Mutating a minibinder against a bacterial DUF427 domain-containing protein

Target sequence: MKAIIDGVVIAQANESDLVRIEGNWYFPPASVKAEYLTKSPTAYTCSWKGACQYYTLEVNGQSYQDRAFSYDDLIPGAVERVGTDFSRYVSFWKDVSVEE

Starting minibinder, 94 residues: DKALREFLKLFGGNVQSIKVDGKTAEVTIDKDFEPTSPMLQDIVVFAFPEATDDEVGKFAEGLIKAIDNSDRKEPVTVTVGKYTVKIIFKPANQ

The site on this DUF427 protein combines the aromatic side chains Y44, Y54, F69 and W93 with a polar stretch, E22, G23 and N24, and the positively charged R67 and K94. The binder faces it with three helices and the loop leading into helix 2.

All structures here, and all verdicts on whether binding rises, falls or holds steady, are computed rather than measured. Each trial mutates the parent sequence, meaning the best binder so far, and is compared with it. Residues belong to the binder unless identified as the target's.

What happens with L10F, F11V and I64M? Computed binding goes down sharply. In helix 1, F10 rests on target T45, which leucine only grazed, and V11 still touches target Y44. In helix 3, M64 stays against target W93. Valine may cover the tyrosine less well than phenylalanine does, but the largely preserved contacts do not explain so large a drop.

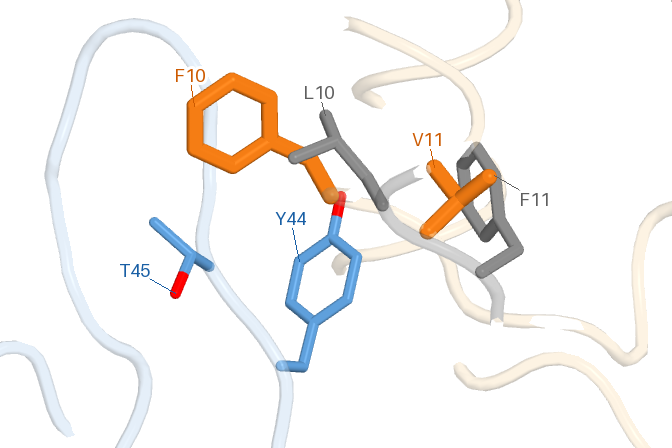
L10F and F11V beside target Y44 and T45, with old side chains gray, new ones orange and target residues blue. The close-ups each come from a single predicted structure, whose polar contacts are dashed; the text follows the consensus of the predictions, so the two can differ.

How do F11L, V56W, I64L and D68L fare together? The variant badly underperforms in silico, and no reliable complex emerges. In the parent sequence, F11 touches target Y44, while helix 3 sets V56 against target E22, I64 against target W93 and D68 in a salt bridge with target K94. Leucine cannot keep that charge pair, and tryptophan may be too bulky at position 56.

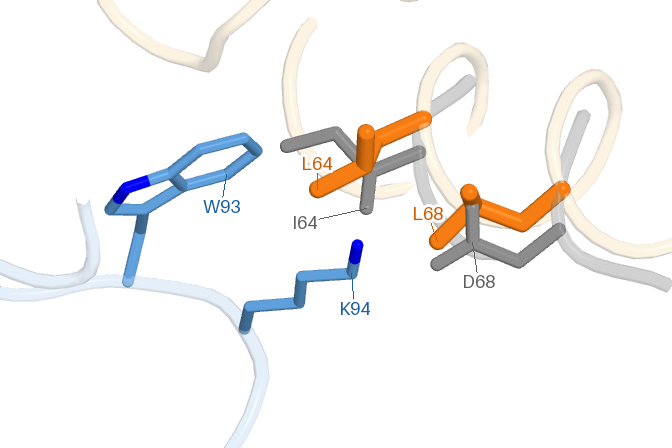
I64L and D68L near target W93 and K94.

What is the effect of F11Y, P35V, Q41N and I64F? This is a poorer predicted binder. In helix 2, Q41 hydrogen-bonds to the backbone of target E22; the shorter N41 bonds to target N24 instead, and S37 loses its own bond to that residue. Y11 and V35 keep their predecessors' contacts, and F64 touches target K94 as well as W93. The lost hydrogen bonds may outweigh the new contacts.

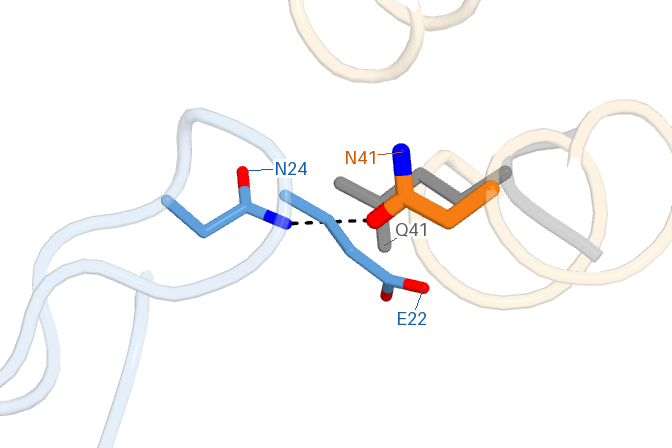
Q41N with target E22 and N24.

What comes of Q41S, D42W and V56S? The set is predicted to be strongly deleterious, leaving the binder's placement uncertain. In the parent sequence, D42 of helix 2 hydrogen-bonds to target Y44 and lies against target C46. Tryptophan removes a negative charge close to target E22, but probably crowds the site. The small serines may also surrender the contacts that Q41 and V56 make with that glutamate.

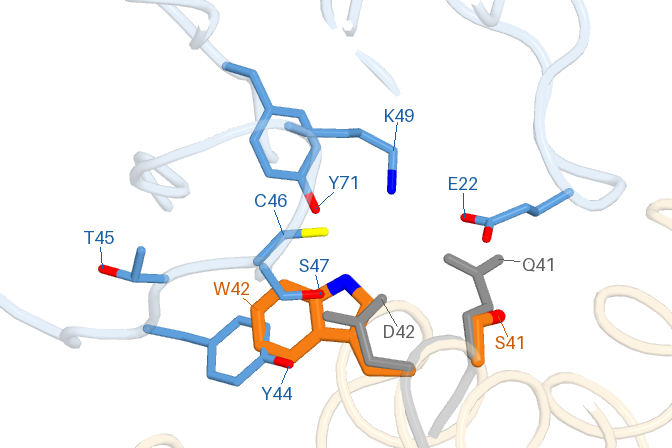
D42W and Q41S laid onto the parent sequence's pose, near target E22, Y44 and C46.

How does the binder respond to T36L and M39Y? Computed binding falls steeply, with no dependable bound structure. T36, in the loop before helix 2, hydrogen-bonds to target Y54 and nestles against target W93, while M39 in the helix lies on target Y44. Leucine lacks threonine's hydroxyl, and tyrosine is wider and stiffer than methionine, so either mutation could spoil the fit.

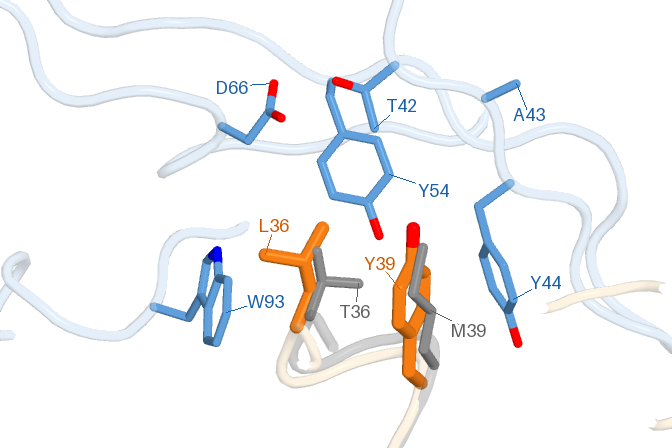
T36L and M39Y among target residues including Y44, Y54 and W93.

What about L10Q, P38V, M39L and D42K? They are predicted to diminish binding greatly, and the new contacts cannot be trusted. L10 is marginal in the parent sequence, but P38 sits among target Y44, C52, Y54 and F69, with M39 and D42 also on target Y44. Proline suits both the start of a helix and the faces of aromatic rings, so replacing it along with its neighbors plausibly dismantles this patch.

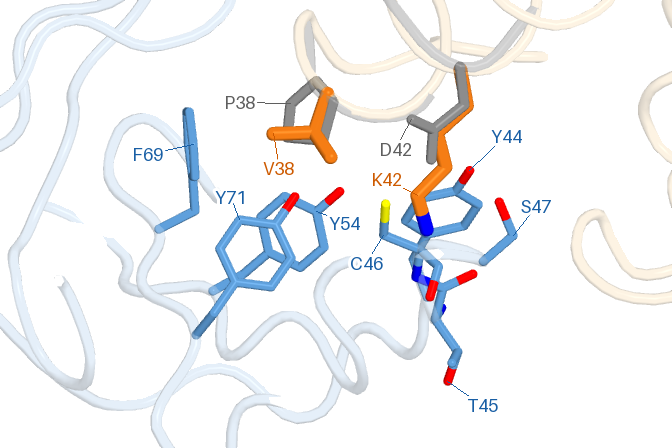
D42K and P38V laid onto the parent sequence's pose, near target Y44, C46, Y54 and F69.

Where do L10N, F11L, S37M and P91D lead? Computed binding goes up, and this variant becomes the parent sequence. N10 settles against target T45 with a hydrogen bond between their backbones, and L11 keeps the contact with target Y44. M37 gives up serine's bond to target N24 but offers target W93 a longer nonpolar side chain. The loop residue D91 makes no lasting contact.

Nearby, Q41 picks up the bond to target N24, the P38 backbone bonds to target Y44, and D42 bonds to the backbone of target S47 and is no longer close to the like charge of target E22. The gain may come from this broader reseating, and no single mutation can take the credit.

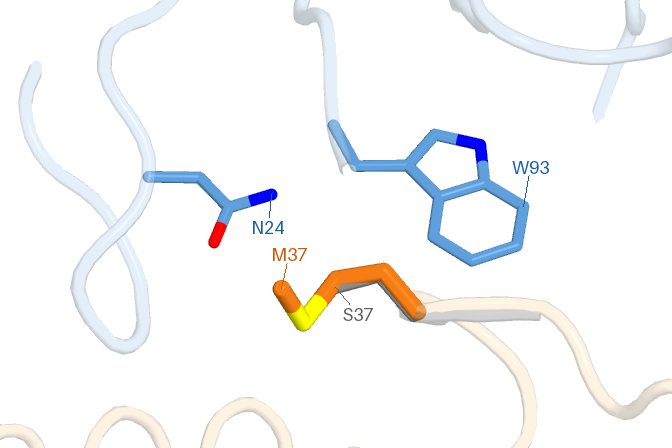
S37M with target N24 and W93.

What do A47V, G57Y and D68E do? The variant outperforms the parent sequence in silico, so all three are carried forward. In helix 3, G57 only skimmed target E22 and G23, whereas Y57 lies against that target glycine, whose exposed backbone can suit a flat ring. E68 touches target K94 without the former salt bridge, and V47 has no persistent target contact. The tyrosine may account for the gain, as may new packing of M39 on target Y54 and I64 on target K94, although D42 loses its contacts with target C46 and S47.

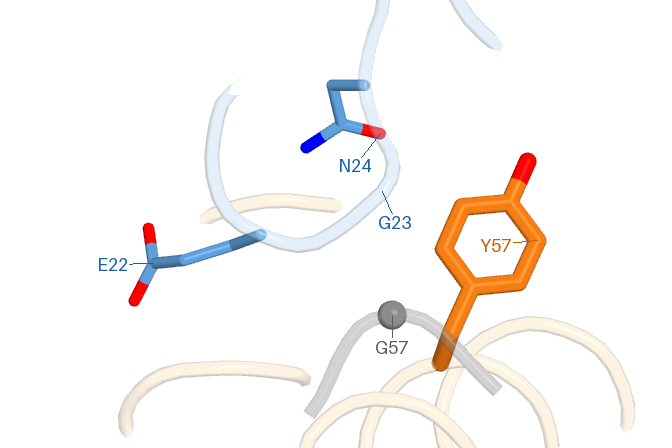
G57Y beside target E22, G23 and N24.

How do N10D, L11M, E34P and Y57K compare? They make a much poorer predicted binder. D10 and M11 preserve the helix 1 contacts, and K57 trades ring packing for hydrogen bonds to target G23 and N24. In the parent sequence, the loop residue E34 forms salt bridges with target R67 and K94 and leans on target W93; proline loses all of this and merely brushes target D66. The missing charge pairs are a likely cause, though not an isolated one.

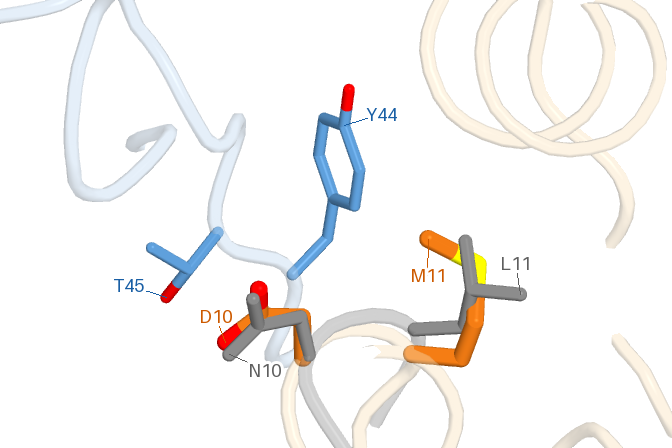
N10D and L11M next to target Y44 and T45.

What follows from A51L and E68D? The pair is predicted to be beneficial and joins the parent sequence. Returning to aspartate restores the salt bridge with target K94 while keeping the packing against it. The charge is the same, so the shorter side chain presumably positions it better. L51, in a loop, has no stable target contact, but an indirect contribution cannot be excluded.

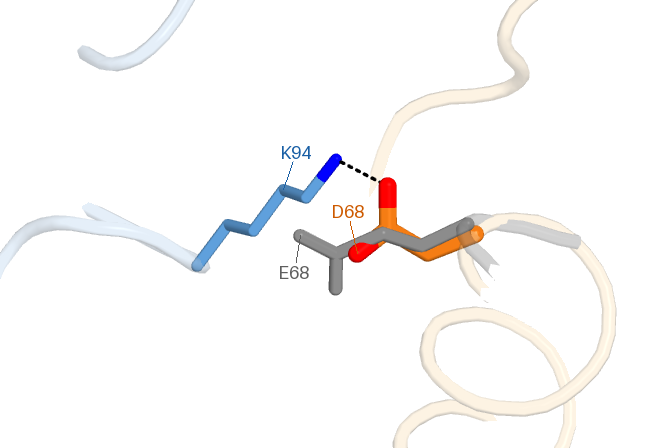
E68D beside target K94.

How does binding change with N10Q, T36G and Q41H? It is predicted to drop heavily. Q10 keeps the backbone bond to target T45 but loses the packing there. G36 cannot supply threonine's hydrogen bond to target Y54 and hardly reaches target W93. H41 touches target E22 but lacks glutamine's bonds to target E22 and N24. E34 also loses its salt bridge to target R67, suggesting a general loosening around the loop.

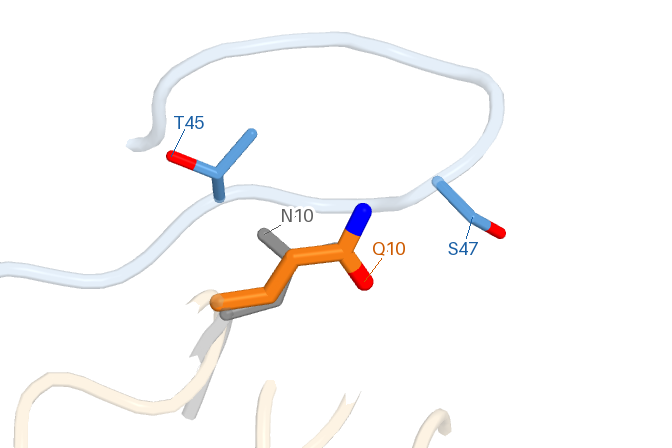
N10Q near target T45 and S47.

What results from L11I, Q41R and D42W? The variant underperforms by a wide margin in silico and has no well-defined position on the target. In the parent sequence, L11 and D42 both meet target Y44, and Q41 bonds to target E22 and N24. Arginine and tryptophan are probably too large to reproduce the close polar contacts of helix 2.

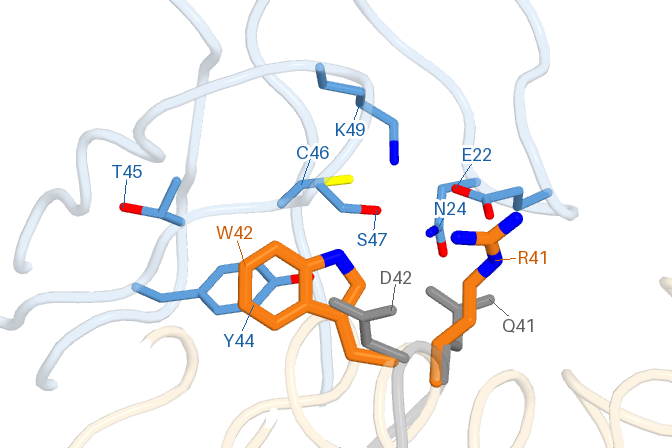
D42W and Q41R laid onto the parent sequence's pose, near target E22, N24 and Y44.

What happens when L11Y, D53L and D68P are combined? Computed binding goes far down, and the modelled complex is unreliable. The residues replaced touch target Y44, E22 and K94, respectively. Proline removes the salt bridge to that lysine and may distort helix 3, although the other mutations could share the blame.

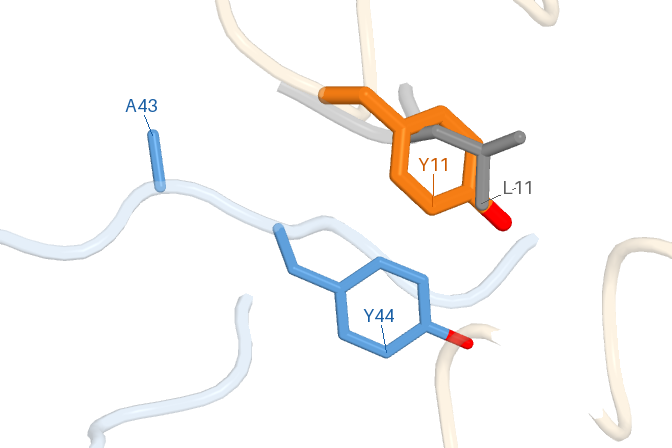
L11Y beside target A43 and Y44.

How do T36F, M37F and D42V perform? They are predicted to be highly deleterious, with no convincing bound arrangement. The new side chains cannot make the hydrogen bonds from T36 to target Y54 or from D42 to target Y44. The added rings may also crowd target W93, where T36 and M37 rest. An aromatic site does not necessarily reward more hydrophobic partners.

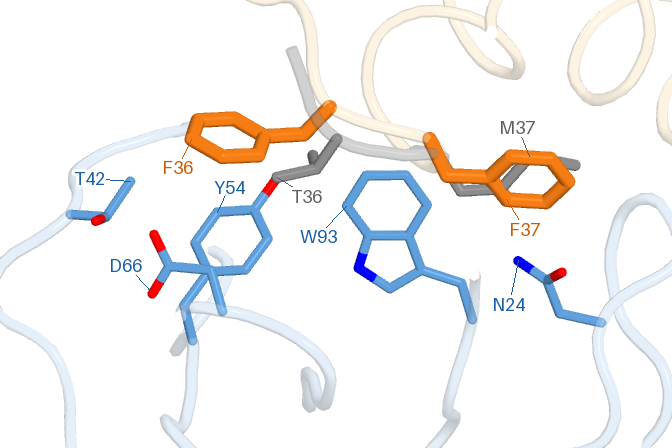
T36F and M37F with target residues including N24, Y54 and W93.

What is the outcome of N10D, E34P, Q41R and D53R? This is a far poorer predicted binder, whose contacts cannot be assigned. Q41 and D53 both meet target E22, so arginines might seem complementary, yet any attraction fails to rescue the set. N10D alters the residue on target T45, and E34P again removes the partner of target R67 and K94, a plausible cost shared with the earlier E34P trial.

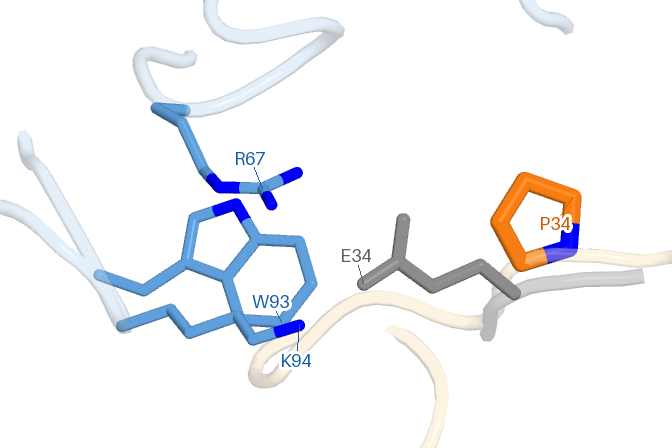
E34P laid onto the parent sequence's pose, near target R67, W93 and K94.

What do E34F, P35V, T36V and Y57T bring? They are predicted to diminish binding severely, and no clear binding mode remains. P35 has little contact to lose, but the loop forfeits the charge of E34 and the hydroxyl of T36, and helix 3 loses the ring on target G23. Valine mimics threonine's shape without being able to bond to target Y54, which may be part of the cost.

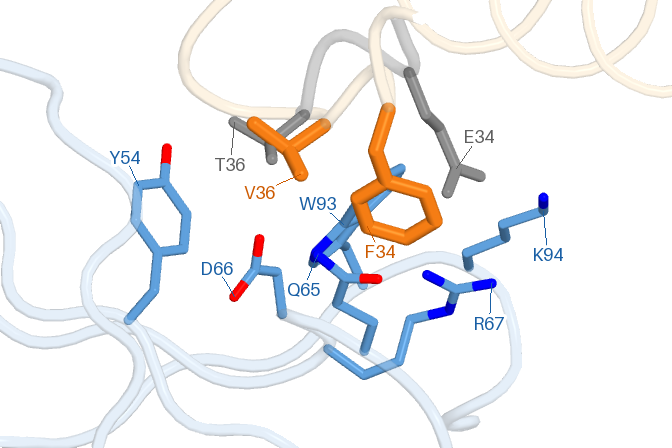
E34F and T36V laid onto the parent sequence's pose, near target Y54, R67, W93 and K94.

The best design overall carries L10N, F11L, S37M, A47V, A51L, G57Y and P91D, with position 68 back at aspartate. It is a far better predicted binder than the start, and its interface is modelled with confidence.

Final sequence: DKALREFLKNLGGNVQSIKVDGKTAEVTIDKDFEPTMPMLQDIVVFVFPELTDDEVYKFAEGLIKAIDNSDRKEPVTVTVGKYTVKIIFKDANQ

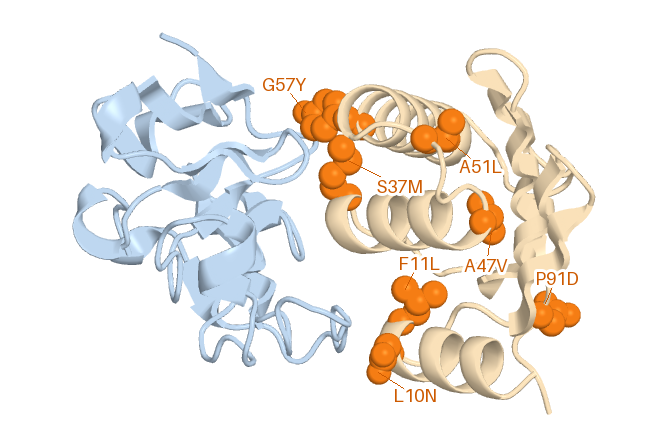
The whole final complex, with the target pale blue, the binder pale orange and side chains that differ from the start as orange spheres.

For this target, the predictions favor compact or flexible nonpolar side chains against the aromatic residues: P38 among target Y44, Y54 and F69, M39 and L11 on target Y44, and M37 and I64 on target W93. They also favor modestly sized hydrogen-bonding residues within that packing: T36 for target Y54, D42 for target Y44, and Q41 for target N24 and the E22 backbone. Around this center, they prefer the acidic E34 and D68 facing the target's R67 and K94 patch, a tyrosine at position 57 over target G23, and N10 alongside target T45, with D53 retained against target E22.

The predictions disfavor combinations that put bulky residues at positions 36, 41 or 42, strip those positions of their hydrogen bonds, or introduce proline at 34 or 68. Because every trial changes several residues, these preferences are firmer for the combinations than for any single mutation.